# Binder variants against a Legionella N-acyltransferase

The target is an N-acyltransferase (NAT) from Legionella.

Target sequence: MKCTLREFNLNDAELLFSWRNDPVIYLKSSRKEPVTLDEHTKWFNEMLHSDESHIFIMECDGKPIGQIRYNRNEDDSLKLSIFLIPEFQHKGIGSELLLDSFTLLKQHDKPIKIVAEVLVENTPSHLFFQKHSFTLDTTFSNKSIIRYVKII

Starting binder sequence: MEKPVGKYSKKELKEFVKELKEELGADSEDEVMSALFLIAFGIVPLESRPSKEEEKNPSAKEAKELVKEYLEWQAKQ

A model of the two together, with the target as the first chain:
């Protein structure tokens, strides 16, 4: 099974909408609600026009199986979100493609601060980010969310 | 063969949307992009009904015609 990353395109619009409205996925996010088509269209337009956001589609044998997103914060850090459909979880695929995404982001002579915000109850994600040497941001305070940081 | 609009890179799509806005006299780039988005979902009431493959992967020329038809339809509502 060969897994790769590619940049999103217009043909992904319906797939990304379907994933965003899957209860298995949105119940693990801070916003535990589906989105309307209008909300998704606005979001897609924002992503298209932003030079500061990246959406990578994860593919295995040509089949989309998840995504990695990076959104730039005001402090110039990149907020990471990662999602795999359940059948492809716990197989090392997320780890491999996360590292590939770091390679795609790196610029010469410039460190990048990556931030991941994880719901307290999402134990698999805590283990995942700890495995990849993310460290706890003790300056962040939120009763529902833990923030992880890594410099790459 | 010309690359379908659905496969355009982010930069290519932004340039296409800008050109289309100017050519069709649309109110904004967002309006054109929303039309392309809805056409990709197949929920636009168009007189020309492309095949499923054309709906998913229109050429630049086909996409322009579909957006023009959509904007004309929308103006009548």
């Amino acid at each position: 099974m060969k897994c790769t990353l590619r940049e999103f395109n217009l043909n992904d619009a319906e797939l990304l909408f379907s994933w965003r409205n899957d209860p298995v996925i949105y119940l693990k996010s801070s916003r535990k609600e589906p989105v309307t088509l209008d909300e998704h269209t606005k979001w897609f337009n924002e992503m298209l026009h932003s030079d500061e956001s990246h959406i990578f589609i994860m593919e295995c044998d040509g089949k989309p199986i998840g995504q990695i997103r990076y959104n730039r914060n005001e402090d110039d850090s990149l907020k990471l979100s990662i999602f795999l459909i359940p059948e492809f979880q716990h197989k090392g695929i997320g780890s491999e493609l996360l590292l590939d995404s770091f390679t795609l982001l790196k610029q010469h002579d410039k460190p990048i601060k990556i931030v991941a915000e994880v719901l307290v109850e999402n134990t698999p994600s805590h283990l995942f980010f700890q495995k990849h040497s993310f460290t706890l941001d003790t300056t962040f305070s939120n009763k529902s969310i833990i923030r992880y940081v890594k410099i790459i | 063969m010309e690359k379908p609009v659905g496969k355009y890179s982010k930069k290519e799509l932004k340039e296409f949307v800008k050109e289309l806005k100017e050519e069709l006299g649309a109110d904004s780039e967002d309006e054109v992009m929303s039309a392309l988005f809805l056409i990709a979902f197949g929920i636009v009431p168009l007189e020309s009904r492309p095949s499923k493959e054309e709906e998913k992967n229109p050429s630049a020329k086909e996409a322009k015609e579909l957006v023009k038809e959509y904007l004309e339809w929308q103006a009548k509502q």

Nothing here has been measured in a laboratory; all structures and effects on binding are computed predictions.

## Trial 1: Asn57→Trp

Does the Asn57→Trp variant show enhanced affinity over the starting design? No, its predicted affinity is greatly diminished.

Asn57 sits in a binder loop and hydrogen-bonds to the target's Asn11. With tryptophan there, the binder cannot be placed reliably on the target. A bulky ring is probably a poor substitute for a small polar amide at this spot. The starting design remains the best design so far.

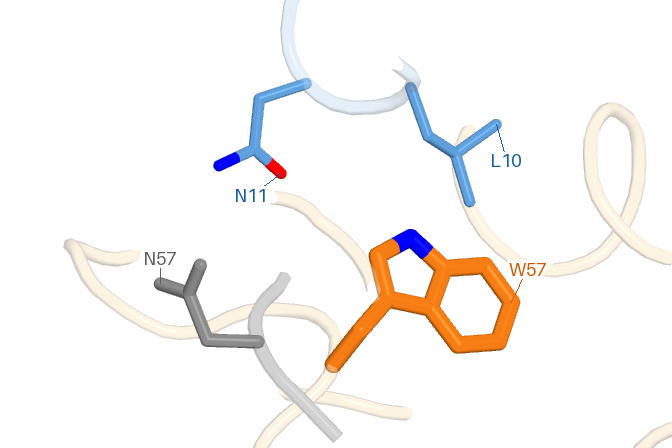
Asn57→Trp, with the old side chain in gray, the new one in orange and the target's Leu10 and Asn11 in blue. Dashes in these pictures mark polar contacts in a single prediction; the description keeps to bonds found in a majority of the models.

## Trial 2: Lys10→Asp

How does Lys10→Asp alter the way the binder recognises the target? Predicted recognition worsens sharply, and the mutation is dropped.

Lys10, in the binder's first helix, lies against the target's Leu48 and hydrogen-bonds to the backbone of Met47, Ser50 and Ser53. The variant has no dependable bound arrangement. Aspartate is short and negative, so it probably cannot replace lysine as a donor to backbone oxygens.

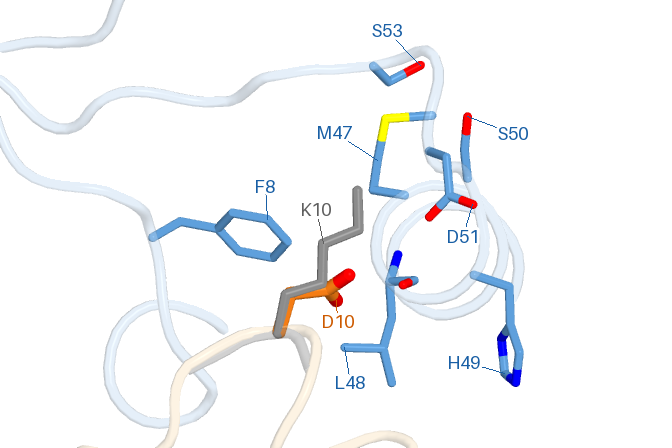
Lys10→Asp, laid onto the earlier design's pose, near target residues including Met47, Leu48, Ser50 and Ser53.

## Trial 3: Lys10→Ser, Phe37→Ser and Lys56→Ser

Would the binder hold the target more firmly with Lys10→Ser, Phe37→Ser and Lys56→Ser? No, it is expected to hold less firmly, and none is kept.

Besides Lys10, the binder gives up Phe37 in its second helix, which rests against the target's Ala13, Leu37, His40, Thr41 and Phe44. Lys56, in the third helix, only grazes the target's Asn11. Where the variant sits is uncertain. Lost reach and nonpolar surface are plausible causes, but no single mutation can be blamed.

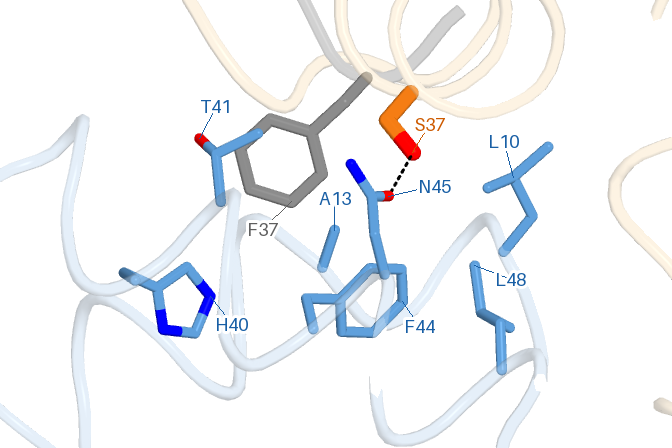
Phe37→Ser, with target residues including Ala13, His40, Thr41 and Phe44.

## Trial 4: Leu36→Ala

In which direction does Leu36→Ala push binding? Downward, by prediction, so leucine stays.

Leu36, in the binder's second helix, only brushes the target's Leu10, yet the alanine variant finds no convincing placement. So faint a contact does not explain the result; the leucine may help support the binder's own fold.

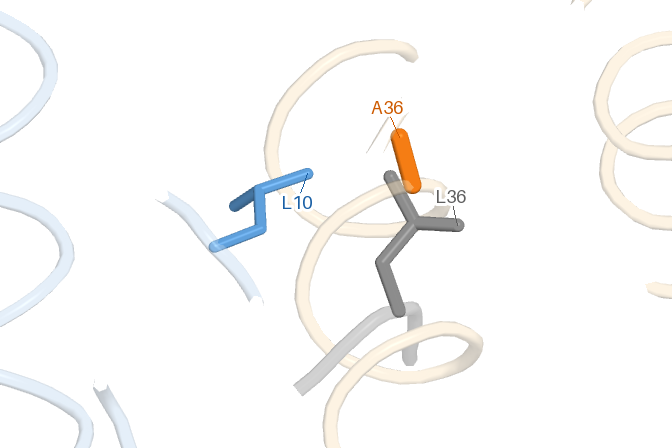
Leu36→Ala beside the target's Leu10.

## Trial 5: Asp30→Asn

What impact does Asp30→Asn have on binding strength? Computed strength is essentially unaffected, and the mutation is not kept.

In the binder's second helix, Asp30 lightly touches the target's Asn45 and His49, while asparagine skims Thr41, Lys42 and Asn45. The binder's Glu29 gains a hydrogen bond to the target's His49, but its Lys14 loses a salt bridge to the target's Asp51. These changes may offset each other.

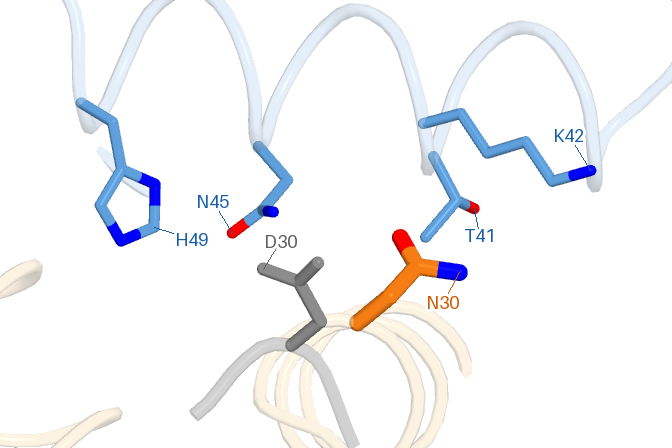
Asp30→Asn, with the target's Thr41, Lys42, Asn45 and His49.

## Trial 6: Lys10→Glu

Does the Lys10→Glu variant retain less affinity than the best design so far? Yes, it is predicted to retain far less, and lysine stays.

No trustworthy complex emerges. Glutamate reaches further than aspartate, but it still cannot donate the hydrogen bonds that lysine makes to the target's backbone. Both acids fare very poorly, which suggests that negative charge is unwelcome beside this target loop, where Asp51 also lies.

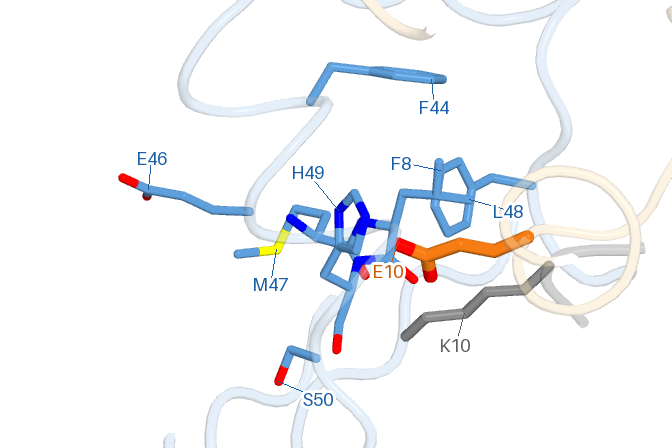
Lys10→Glu, laid onto the earlier design's pose, near target residues including Phe8, Met47, Leu48 and Ser50.

## Trial 7: Asn57→Ala

Does Asn57→Ala enhance affinity over the best design so far? No, modelled affinity is diminished, and the starting design stands.

Alanine removes the amide that bonds to the target's Asn11, and the binder's position becomes uncertain. Since small and large replacements both do worse, bulk alone is an unlikely explanation. In this design, asparagine may contribute through its hydrogen bond or by shaping the binder's loop.

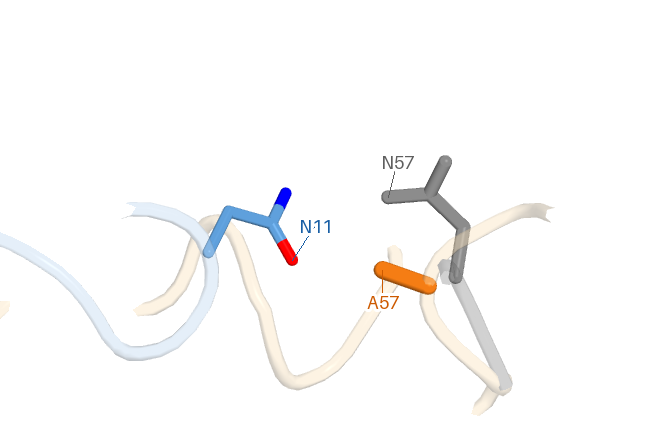
Asn57→Ala beside the target's Asn11.

## Trial 8: Phe37→Ile

How does Phe37→Ile alter recognition of the target? Predicted recognition improves greatly, and this variant becomes the best design so far.

Both side chains meet the target's Thr41 and Phe44. Isoleucine gives up the ring's contacts with the target's Ala13, Leu37 and His40, and settles against Leu10, Asn45 and Leu48 instead. A compact, branched side chain seems to fit this largely nonpolar patch better than a broad, flat ring.

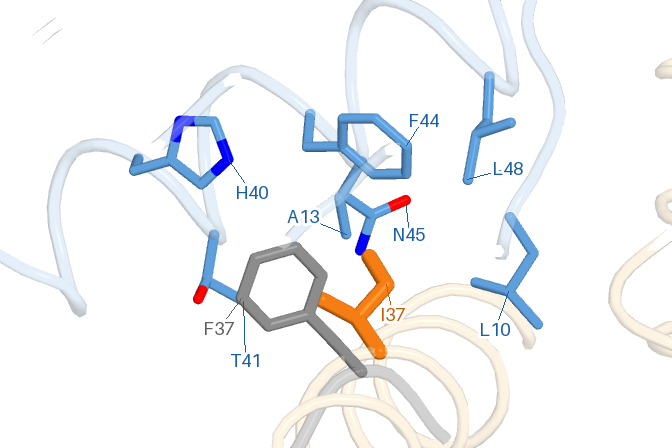
Phe37→Ile, with target residues including Leu10, Thr41, Phe44, Asn45 and Leu48.

## Trial 9: Glu55→Ala

Would adding Glu55→Ala make the binder hold on more firmly? No, it is expected to hold about as firmly as before.

Position 55, in the binder's third helix, makes no lasting contact with the target as either glutamate or alanine, which probably explains why losing the charge matters so little. The mutation is not carried forward.

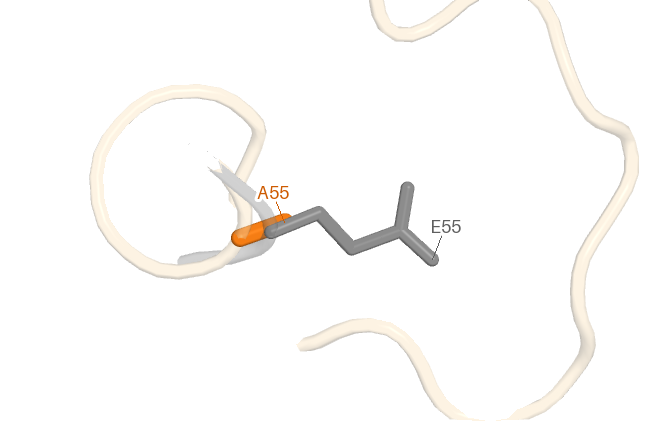
Glu55→Ala, with no target residue close enough to be drawn.

## Trial 10: Phe41→Met

In which direction does Phe41→Met push binding? Upward, by prediction, and Met41 joins Ile37 in the best design so far.

From the binder's second helix, both side chains lie against the target's Ala13, Glu14, Phe17, Leu37 and His40. The contacts alone therefore do not explain the gain. Methionine is flexible as well as nonpolar, and may follow this surface more closely than a rigid ring.

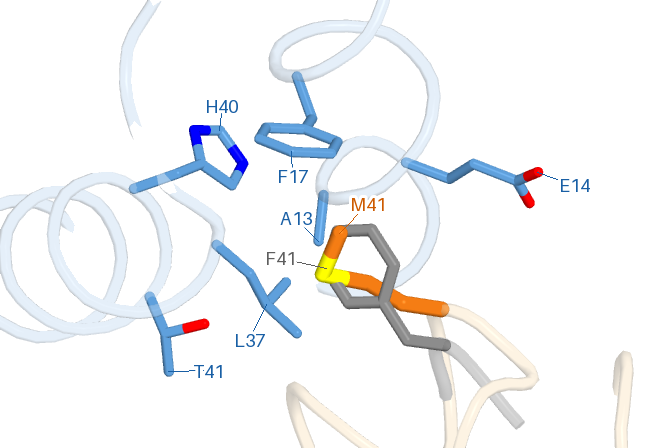
Phe41→Met, with target residues including Ala13, Glu14, Phe17, Leu37 and His40.

## Trial 11: Met41→Tyr

What impact does Met41→Tyr have on binding strength? Computed strength decreases steeply, so methionine stays.

Tyrosine still meets the target's Ala13, Glu14, Phe17 and Leu37. It exchanges packing against the target's His40 for hydrogen bonds to His40 and Thr41, while the binder's Leu36 loses its contact with the target's Leu10. New hydrogen bonds need not bring a net gain: burying a hydroxyl costs its interactions with water, and the long, rigid side chain may shift the helix.

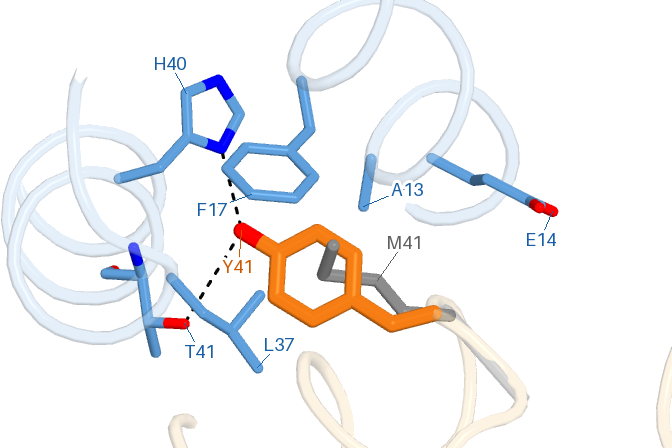
Met41→Tyr, with target residues including Phe17, Leu37, His40 and Thr41.

## Trial 12: Lys14→Arg, Ser34→Thr and Pro58→Leu

Does the variant with Lys14→Arg, Ser34→Thr and Pro58→Leu retain less affinity than the best design so far? No, it is predicted to have more, and all three mutations are carried forward.

In the binder's first helix, Arg14 keeps lysine's contact with the target's His49 and salt bridge to Asp51, and adds a hydrogen bond to the backbone of Leu48. In the second helix, Thr34 loses serine's hydrogen bond to the target's Asn45 and only grazes that residue and Thr41. Binder loop position 58 has no steady partner on the target before or after.

Elsewhere, the binder's Lys56 comes to rest against the target's Asn11, while its Asn57 and Lys10 lose their hydrogen bonds to the target's Asn11 and Met47, respectively. Arginine's broader hydrogen-bonding group is a plausible source of the gain, but no variant isolates it.

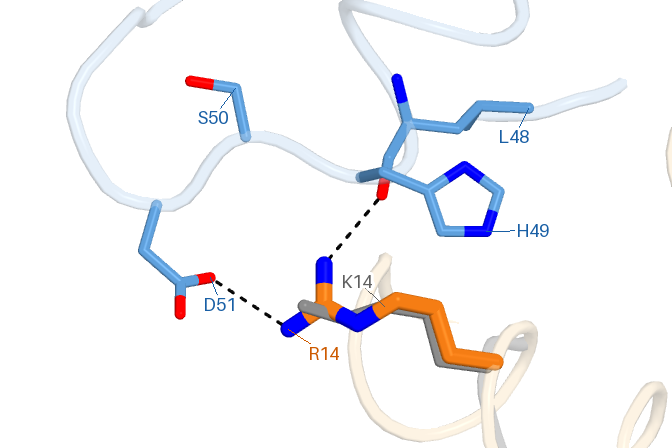
Lys14→Arg, with the target's Leu48, His49, Ser50 and Asp51.

## Trial 13: Ala40→Ile

Does the Ala40→Ile variant show enhanced affinity over the best design so far? No, modelled affinity is comparable, and alanine stays.

Either residue, in the binder's second helix, sits against the target's Leu10. The binder's Lys10 gains a salt bridge to the target's Glu7, and its Thr34 a hydrogen bond to the target's Asn45, without evident benefit. Alanine appears to supply enough nonpolar surface here.

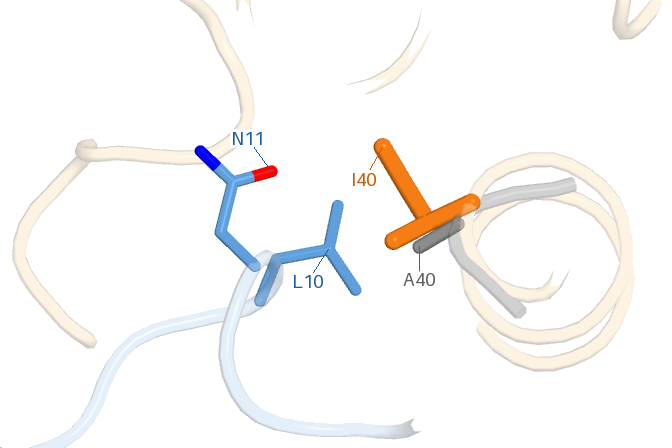
Ala40→Ile beside the target's Leu10 and Asn11.

## Trial 14: Ile37→Phe

How does Ile37→Phe alter recognition in the current binder? Predicted recognition worsens, so isoleucine is retained.

The ring keeps the target's Thr41 and Phe44 but trades Asn45 and Leu48 for Ala13 and His40. The binder's Lys10 regains its bond to the target's Met47 backbone. However, binder residues Asp30, Met33 and Met41 lose their respective interactions with the target's Asn45, His49 and Leu37. This agrees with trial 8 and suggests that the ring disturbs the seating of the second helix.

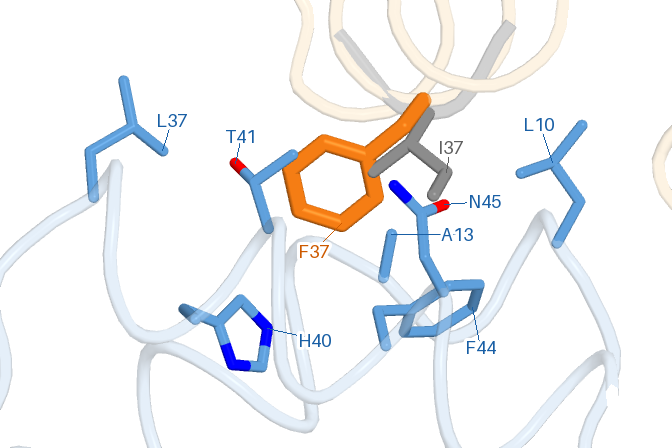
Ile37→Phe, with target residues including Ala13, His40, Thr41, Phe44 and Asn45.

## Trial 15: Gly6→Tyr, Lys7→Gln and Thr34→Asn

Would the binder hold on more firmly with Gly6→Tyr, Lys7→Gln and Thr34→Asn? No, its expected grip is about the same, and none is kept.

In a binder loop, Tyr6 preserves glycine's backbone hydrogen bonds to the target's Leu10 and Asn11 and also leans against both. Neighbouring Gln7, like lysine, only skims the target's Asn9 and Asn11. The binder's Asn34 meets the target's Thr41 and hydrogen-bonds to Asn45.

The binder's Leu38 also gains contact with the target's Leu37 and Thr41, but its Lys56 loses both packing and a backbone hydrogen bond with the target's Asn11. Gains and losses may balance, though the individual effects cannot be separated.

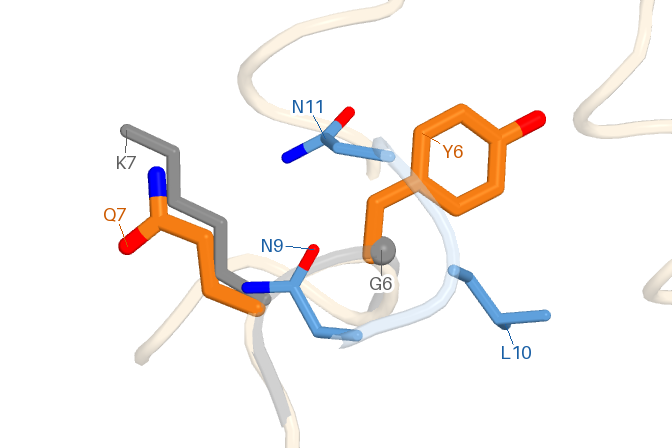
Gly6→Tyr and Lys7→Gln, with the target's Asn9, Leu10 and Asn11.

## Trial 16: Lys10→Trp

In which direction does Lys10→Trp push binding? Downward, by prediction, and the mutation is dropped.

Lysine now lies along the target's Phe8 and Leu48 and hydrogen-bonds to the backbone of Ser50 and Ser53. Tryptophan touches the target's Phe8, Phe44 and Met47 but makes none of those bonds. The binder's Arg14 and Met33 also lose their packing against the target's His49.

The binder's Asp30 shifts its hydrogen bond from the target's Asn45 to His49 while resting against Asn45, which now bonds to the binder's Thr34. These new contacts apparently cannot replace lysine's hold on the target's backbone.

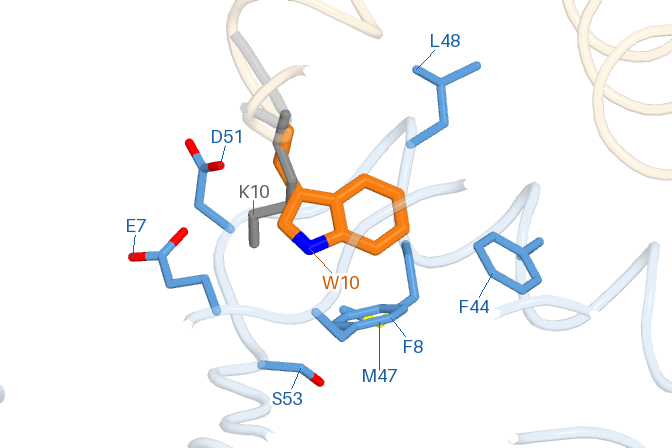
Lys10→Trp, with target residues including Phe8, Phe44, Met47, Leu48 and Ser53.

## The best design overall

The variant from trial 12 ranks highest, with a confidently modelled interface and far better predicted binding than the start. It carries Lys14→Arg, Ser34→Thr, Phe37→Ile, Phe41→Met and Pro58→Leu.

Final binder sequence: MEKPVGKYSKKELREFVKELKEELGADSEDEVMTALILIAMGIVPLESRPSKEEEKNLSAKEAKELVKEYLEWQAKQ

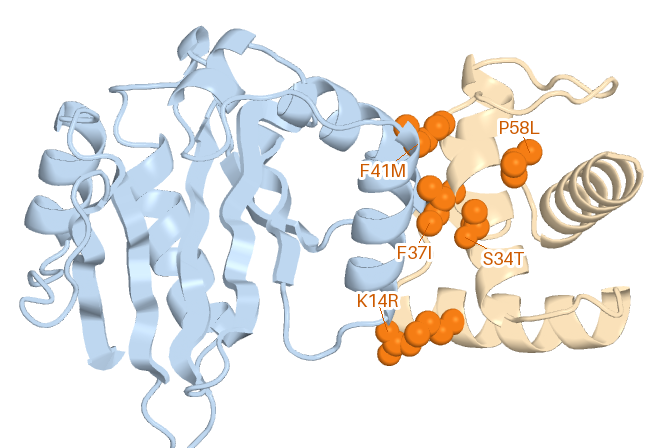
The whole final complex, with the target in pale blue, the binder in pale orange and the side chains that differ from the start as orange spheres.

## What this target wants from a binder

On the binder's second helix, the predictions favor nonpolar side chains without rings: isoleucine at position 37, against the target's Thr41, Phe44, Asn45 and Leu48, and methionine at 41, against the target's Ala13, Glu14, Phe17, Leu37 and His40.

On the first helix, they favor long, positive hydrogen-bond donors. Lys10 reaches the target's backbone at Ser50 and Ser53, and Arg14 pairs with the target's Asp51, although arginine's advantage is seen only alongside other mutations. At binder position 6, backbone bonds to the target's Leu10 and Asn11 form with either glycine or tyrosine.

The predictions argue against acids or tryptophan at binder position 10, phenylalanine at 37 and, at 41, phenylalanine or especially tyrosine. They also favor keeping the binder's Leu36 and Asn57, whose replacements do worse in the starting design, even though neither is among the final design's main contacts.